Client: The target is a RelE/ParE family toxin from a type II toxin-antitoxin system of Xanthomonadaceae, possibly just one domain.

Target sequence: MAVEWSKQAADERERLFRELDAKNPQAADRQDDAIGTLAGSLDGVASYQRLPDGTHFVPVKGYPVVLLYDRDPATGNATVLDLAPTRSDWKSTA

Starting nanobody, numbered sequentially rather than by an antibody scheme: QVQLQESGGGLVQAGGSLRLSCAASGTFLRILYVGWYRQAPGKERELVASIIPGDITRYADSVKGRFTISRDNAKNTVYLQMNSLKPEDTAVYYCAVVFVDEDEPGEPKDYWGQGTQVTVSS

In silico complex, binder last:
Amino acid sequence: MAVEWSKQAADERERLFRELDAKNPQAADRQDDAIGTLAGSLDGVASYQRLPDGTHFVPVKGYPVVLLYDRDPATGNATVLDLAPTRSDWKSTA
Amino acid sequence: QVQLQESGGGLVQAGGSLRLSCAASGTFLRILYVGWYRQAPGKERELVASIIPGDITRYADSVKGRFTISRDNAKNTVYLQMNSLKPEDTAVYYCAVVFVDEDEPGEPKDYWGQGTQVTVSS
């Protein structure tokens, strides 16, 4: 099974890294490592089921980020669809 | 807590159109996902359309080209425009959201609306 990254998810991963790296490079490295480790675990049979359509959401333990992914039941491949910060102060999204 | 208000259902003739609305209100930090699901009598609930941040959309094959999901971020409202309706589209339509609660930001939660009936007559 493979783990793929959508352009949206890859761009958001880079943005989150750059934002934190400007403030605390060691924390940025730890957060990005945690994101990568969680995403890498999707090449197995792990499943975080919250919705019946195959869309899953899973918090990155210890960090204010949620990973959204889709799994193709025919191939078992996972695609990371987005990373969403949990500590954003907002009422609506663009 | 999140509250959902669905509207826009009703009776329509085949070939007609309806626009469903799902308005989210309450206290939350972020909406991560909005999906429209439907359940016809005697059938299991199925995904119709969904939208996530970045305006990435998904559609069931049975509705592609006929239905369009969209959002109005100023109103925290997601729409399902349903065109070229068929009797087979008759169902209760549900809006579901996944959101980040301010009190537990590391544990996203889901919430479902009460449903709105769509009936398409031949």
């Amino acid at each position: 099974m493979a783990v793929e990254w959508s352009k949206q998810a890859a761009d958001e991963r880079e943005r989150l890294f750059r934002e934190l790296d400007a403030k605390n490079p060691q924390a940025a490295d730890r957060q990005d490592d945690a994101i990568g480790t969680l995403a890498g675990s999707l090449d197995g049979v792990a499943s975080y089921q919250r919705l019946p359509d195959g869309t899953h959401f899973v918090p990155v333990k210890g960090y204010p980020v949620v990973l959204l992914y889709d799994r193709d039941p025919a191939t078992g491949n996972a695609t990371v669809l987005d990373l969403a910060p949990t500590r954003s102060d907002w009422k609506s999204t663009a | 807590q999140v509250q959902l208000q669905e509207s826009g259902g009703g009776l329509v003739q085949a070939g007609g159109s309806l626009r469903l609305s799902c308005a989210a209100s309450g206290t939350f930090l972020r909406i991560l996902y909005v999906g429209w699901y439907r359940q016809a009598p005697g059938k299991e609930r199925e995904l119709v359309a969904s939208i996530i941040p970045g305006d990435i959309t998904r559609y069931a094959d049975s509705v592609k080209g006929r239905f369009t999901i969209s959002r109005d971020n100023a109103k925290n409202t997601v729409y399902l425009q349903m065109n070229s309706l068929k009797p087979e589209d008759t169902a209760v339509y549900y809006c579901a959201v996944v959101f980040v609660d301010e009190d537990e930001p590391g544990e996203p939660k889901d919430y479902w609306g009460q449903g709105t009936q769509v009936t398409v007559s031949s």

How does it sit?

Consultant: All structures and binding effects here are computed, not measured. The binder's CDR1 lies against the target's Leu51, Val66 and Ala84, CDR2 reaches Gln8, Asp53 and Asp70, and CDR3 covers Phe57, Pro59 and Thr86.

Client: The binder's Leu29 grazes the target's Thr86 and Ser88, and Gly54 grazes Gln8. What about phenylalanine in place of Leu29 and asparagine in place of Gly54?

Consultant: Predicted affinity is about the same, so the start remains the working design. Phe29 makes a backbone hydrogen bond to the target's Ser88, and Asn54 meets Gln8 and Asp82. Contacts lost elsewhere may offset these.

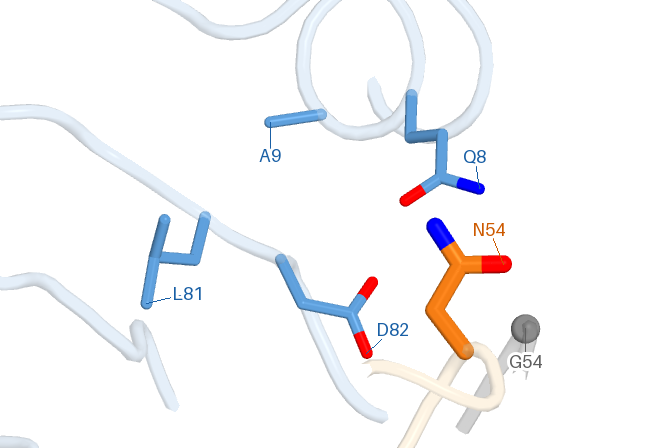
Asparagine in place of Gly54 near the target's Gln8 and Asp82, with old side chains gray, new ones orange and target residues blue. Each close-up shows one of several predicted models, with close polar atoms joined by dashes; a bond that most other predictions lack is treated as absent in the text.

Client: And aspartate in place of Leu29, with asparagine in place of Arg30, which rests on the target's Ala84 and Pro85?

Consultant: Predicted binding hardly changes, and neither is kept. The pose shifts, with Asp29 and Asn30 hydrogen-bonding to the target's backbone at Ser88 and Pro85, apparently an even trade.

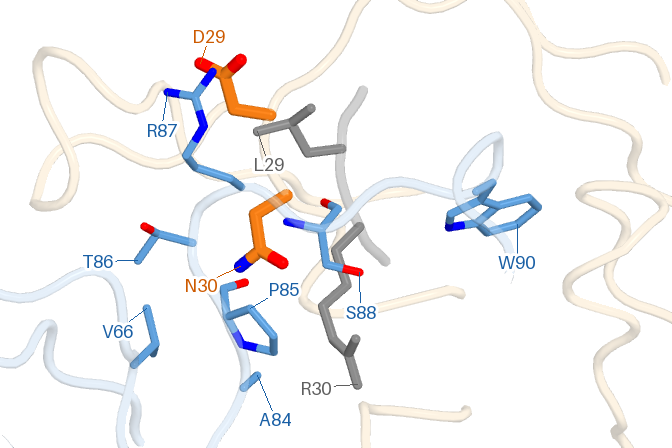
Aspartate in place of Leu29 and asparagine in place of Arg30, beside the target's Pro85, Thr86 and Ser88.

Client: The binder's Leu32 touches the target's Val66, and Ile56 touches Gln8. Suppose we put aspartate in place of Leu32 and tyrosine in place of Ile56?

Consultant: That is expected to hurt, so both are dropped. No reliable binding arrangement emerges. Burying a charge against valine could be costly, but the bulky tyrosine may also be responsible.

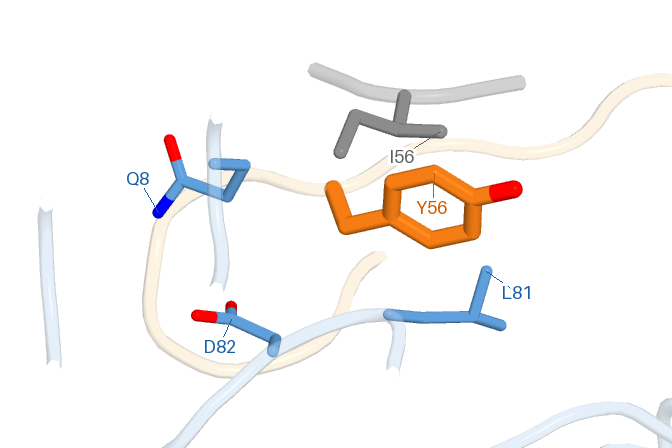
Tyrosine in place of Ile56, near the target's Gln8, Leu81 and Asp82.

Client: The binder's Tyr33 touches the target's Leu51 and hydrogen-bonds to Asp53. Arg58 forms salt bridges with Asp53 and Asp70 and hydrogen-bonds to Thr55. What about leucine in place of Tyr33 and lysine in place of Arg58?

Consultant: Predicted affinity is much higher, and this becomes the working design. Leu33 lies against the target's Leu51 and Asp53, Lys58 keeps the Asp70 and Thr55 bonds, and neighboring Leu32 gains Leu51 and Phe57. Smaller side chains may let the surfaces settle together, though neither replacement can be credited alone.

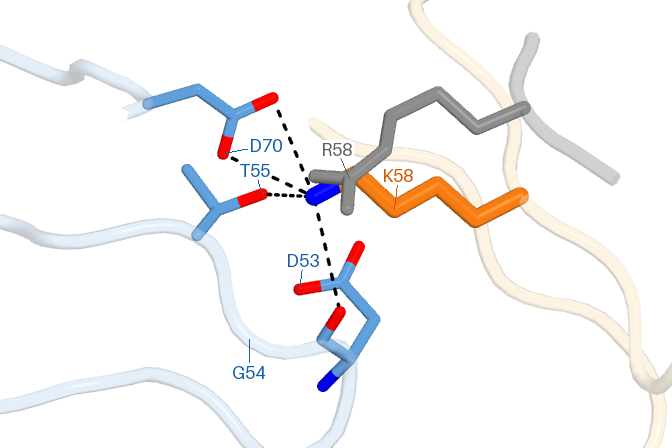
Lysine in place of Arg58, among the target's Asp53, Thr55 and Asp70.

Client: How about threonine in place of Phe28, which leans on the target's Ser88 and Trp90?

Consultant: No real change is predicted, and Phe28 stays. Threonine only brushes Ser88, so the ring's contact with Trp90 seems dispensable.

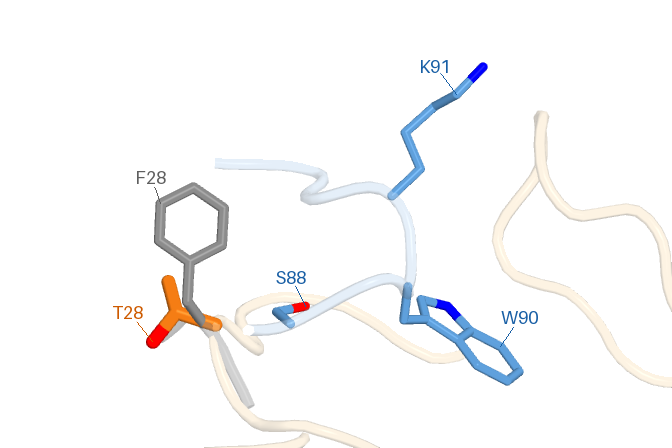
Threonine in place of Phe28, near the target's Ser88 and Trp90.

Client: The binder's Leu33 contacts the target's Leu51 and Asp53, while Pro53 contacts Leu68 and Asp82. What happens with glycine in place of Leu33 and aspartate in place of Pro53?

Consultant: This variant is predicted to impair binding severely and is discarded. Its placement is uncertain. Glycine removes a hydrophobic side chain, and aspartate would bring negative charge near the target's Asp82; either could matter.

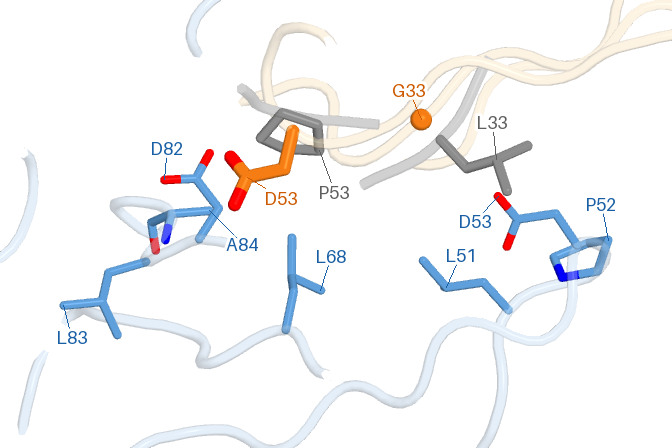
Glycine in place of Leu33 and aspartate in place of Pro53, overlaid on the earlier pose near the target's Leu51, Leu68 and Asp82.

Client: The binder's Leu29 skims the target's Ser88, and Phe99 has no lasting target contact. What about phenylalanine in place of Leu29 and arginine in place of Phe99?

Consultant: The pair is expected to help, and both join the working design. Phe29 rests on the target's Asp89, while Arg99 still has no steady partner. The added packing may contribute, but an indirect effect of arginine is also possible.

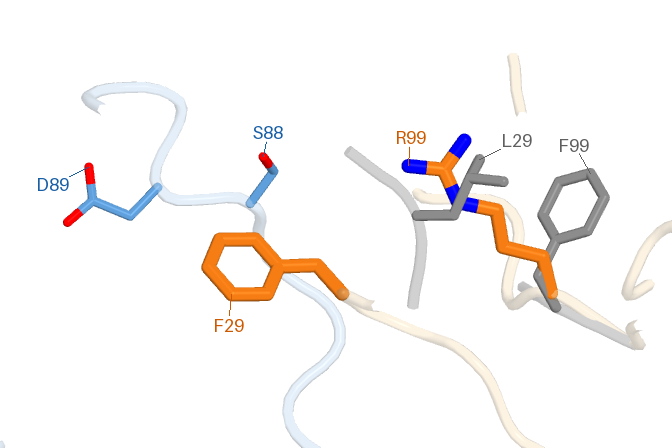
Phenylalanine in place of Leu29 and arginine in place of Phe99, with the old binder overlaid on the new pose by the target's Ser88 and Asp89.

Client: Then lysine in place of Phe29, at the target's Asp89, with phenylalanine in place of Pro108, which touches Phe57?

Consultant: Predicted affinity is lower, so neither stays. Lys29 reaches the target's Arg87 and Asp89 without a salt bridge, and Phe108 still touches Phe57. The binder's Gly106 loses its backbone hydrogen bond to Gln49, perhaps because proline was shaping CDR3.

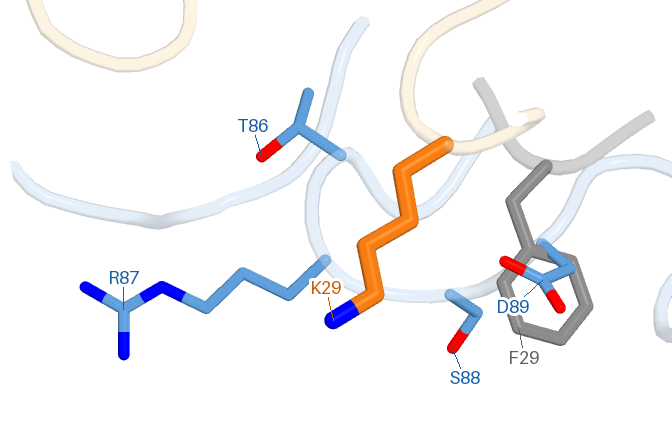
Lysine in place of Phe29, beside the target's Arg87 and Asp89.

Client: The binder's Leu32 sits against the target's Leu51, Phe57 and Val66, and Val100 against Thr86. What about glycine in place of Leu32 and alanine in place of Val100?

Consultant: They are expected to hurt badly and are left out. Gly32 scarcely reaches the target's Phe57 and Leu68, and Ala100 contacts Phe57 instead of Thr86. An underfilled hydrophobic patch is plausible, though the effects aren't separated.

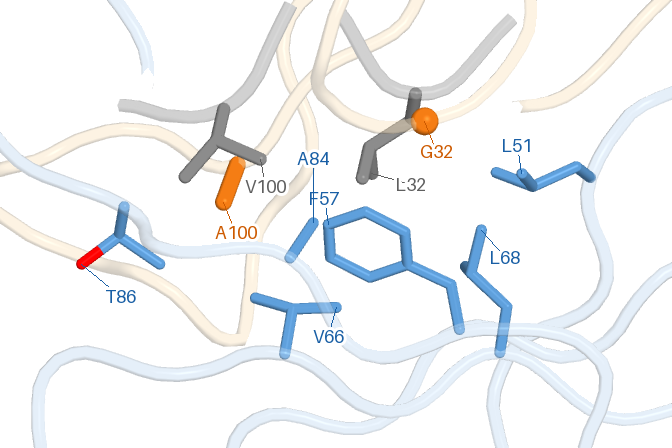
Glycine in place of Leu32 and alanine in place of Val100, near the target's Leu51, Phe57, Val66 and Thr86.

Client: And histidine in place of Lys58, which touches the target's Asp53 and bonds to Thr55 and Asp70?

Consultant: Predicted affinity is far lower, so lysine stays. Histidine still touches Asp53 but loses both the Thr55 hydrogen bond and the Asp70 salt bridge. Shorter and mostly uncharged, it probably cannot satisfy this acidic patch.

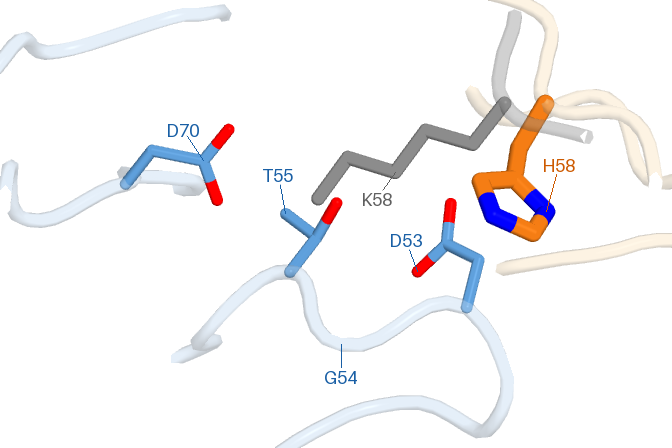
Histidine in place of Lys58, by the target's Asp53, Thr55 and Asp70.

Client: What of leucine in place of Lys58, together with leucine in place of Arg30, which now touches the target's Thr86?

Consultant: A large loss of binding is predicted, and the working design stands. No dependable pose is found. Leucine cannot form a salt bridge with the target's Asp70, which fits the histidine result, but losing Arg30 may contribute.

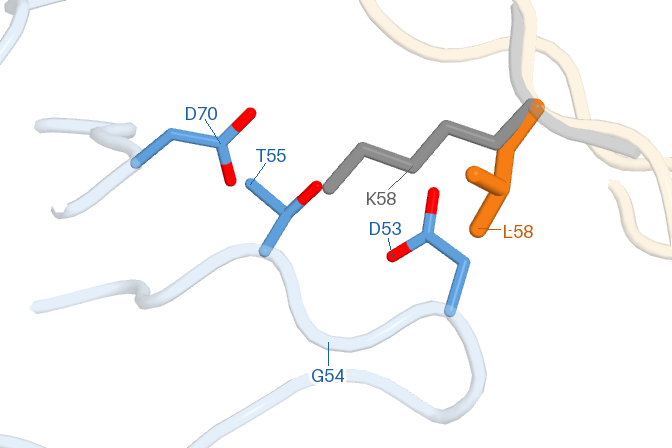
Leucine in place of Lys58, overlaid on the earlier pose by the target's Asp53, Thr55 and Asp70.

Client: How does glutamine in place of Leu32 fare against the target's Leu51, Phe57 and Val66?

Consultant: It is predicted to impair binding greatly, so leucine remains. Glutamine leaves that patch and just grazes the target's Ala84 and Pro85. As a lone replacement, it suggests that this position needs a nonpolar side chain.

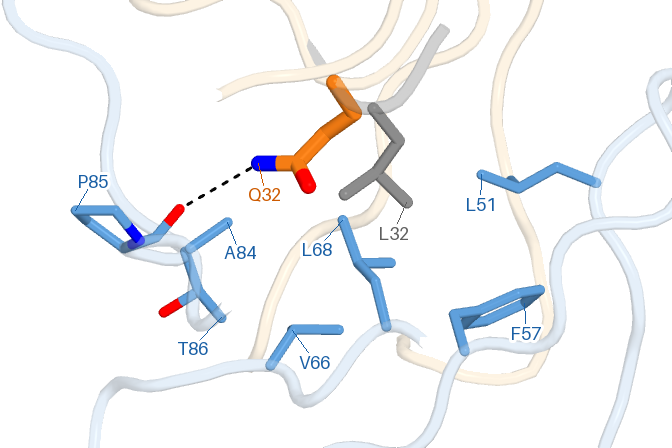
Glutamine in place of Leu32, among the target's Leu51, Phe57, Val66, Ala84 and Pro85.

Client: The binder's Gly54 now makes a backbone hydrogen bond to the target's Asp82. What about asparagine in place of Gly54 by itself?

Consultant: Predicted affinity is higher, and it enters the working design. Asn54 keeps that bond, touches the target's Gln8, and adds hydrogen bonds to Asp82 and Leu81's backbone, which likely explains the gain. CDR1 also gains contact with Trp90. The earlier variant containing Asn54 was neutral, so context apparently matters.

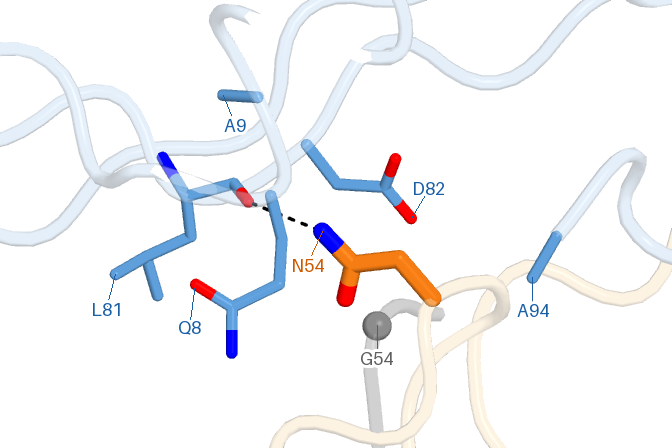
Asparagine in place of Gly54, beside the target's Gln8, Leu81 and Asp82.

Client: Consider threonine in place of Phe28, now on the target's Trp90, with isoleucine in place of Leu32, on Leu51, Phe57 and Val66.

Consultant: Predicted binding stays about level, and neither is adopted. Thr28 hydrogen-bonds to the target's Asp89. Ile32 loses Val66 but holds Leu51 and Phe57, so a similar hydrophobic side chain appears tolerable.

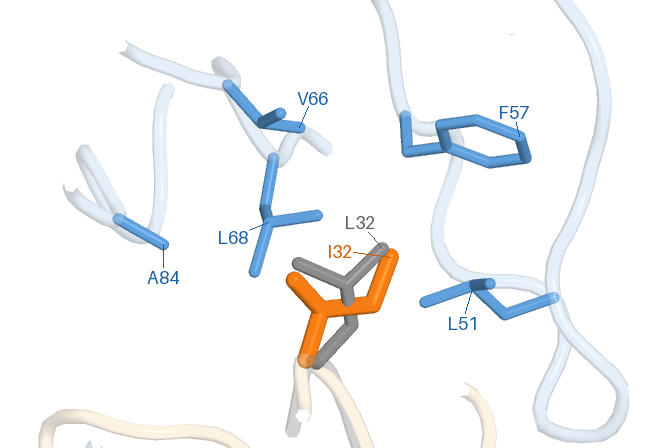
Isoleucine in place of Leu32, near the target's Leu51, Phe57 and Val66.

Client: And valine in place of Glu102, which forms a salt bridge with the target's Arg87?

Consultant: That is expected to hurt, so glutamate stays. Valine merely brushes the target's Thr86, and CDR2 loses contact with Gln8. The missing charge pair is the likeliest cause.

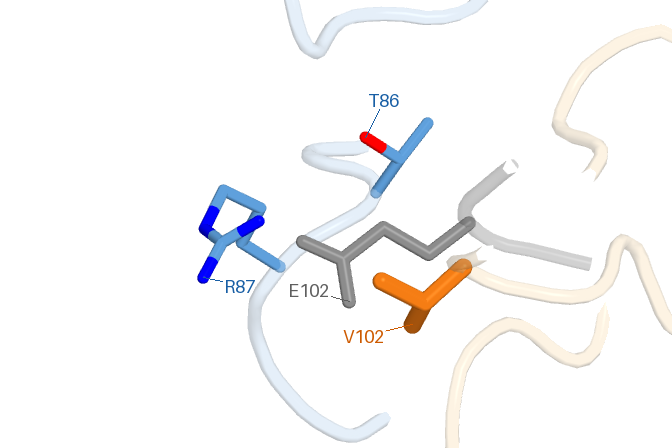
Valine in place of Glu102, near the target's Thr86 and Arg87.

Client: What about isoleucine in place of Gly106, whose backbone hydrogen-bonds to the target's Gln49?

Consultant: Predicted affinity is essentially unchanged, and glycine is retained. Isoleucine preserves the bond, which needs no side chain, and adds contact with the target's Pro59 to no evident benefit.

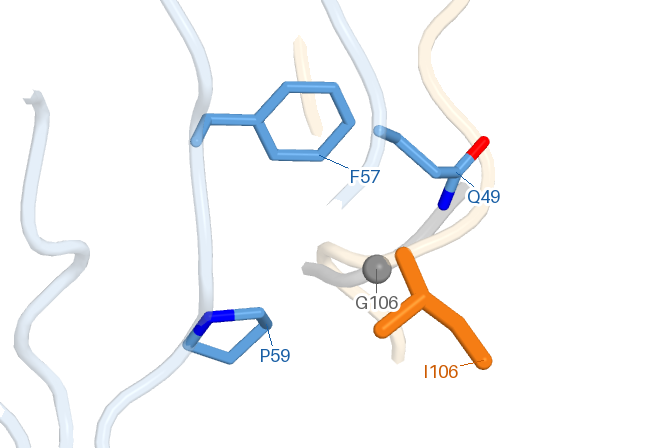
Isoleucine in place of Gly106, by the target's Gln49, Phe57 and Pro59.

Client: Which design comes out best overall?

Consultant: The working design, carrying Phe29, Leu33, Asn54, Lys58 and Arg99. Its interface is confidently modelled, and its predicted affinity is much higher than the start's.

Final sequence: QVQLQESGGGLVQAGGSLRLSCAASGTFFRILLVGWYRQAPGKERELVASIIPNDITKYADSVKGRFTISRDNAKNTVYLQMNSLKPEDTAVYYCAVVRVDEDEPGEPKDYWGQGTQVTVSS

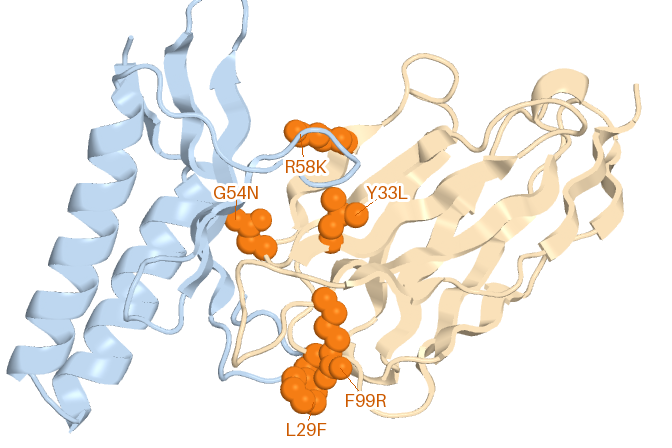
The final complex, with the target pale blue, the binder pale orange and side chains that differ from the start as orange spheres.

Client: So what does this target want from a binder?

Consultant: The predictions favor leucine, or perhaps isoleucine, at binder position 32, against the target's Leu51 and Phe57. They favor lysine at 58 for the target's Asp70 and Thr55, asparagine at 54 for Leu81 and Asp82, and glutamate at 102 for Arg87. Leu33, Phe29 and Arg99 are supported only as parts of paired replacements, while binder positions 28 and 106 look tolerant.

The predictions argue against polar or tiny residues at 32 and against removing the charge at 58 or 102. Variants that also alter the binder's Pro53 or Pro108 fare worse, though those effects aren't isolated. Extra contact alone brings no assured gain; matching hydrophobic patches and charges seems to matter more.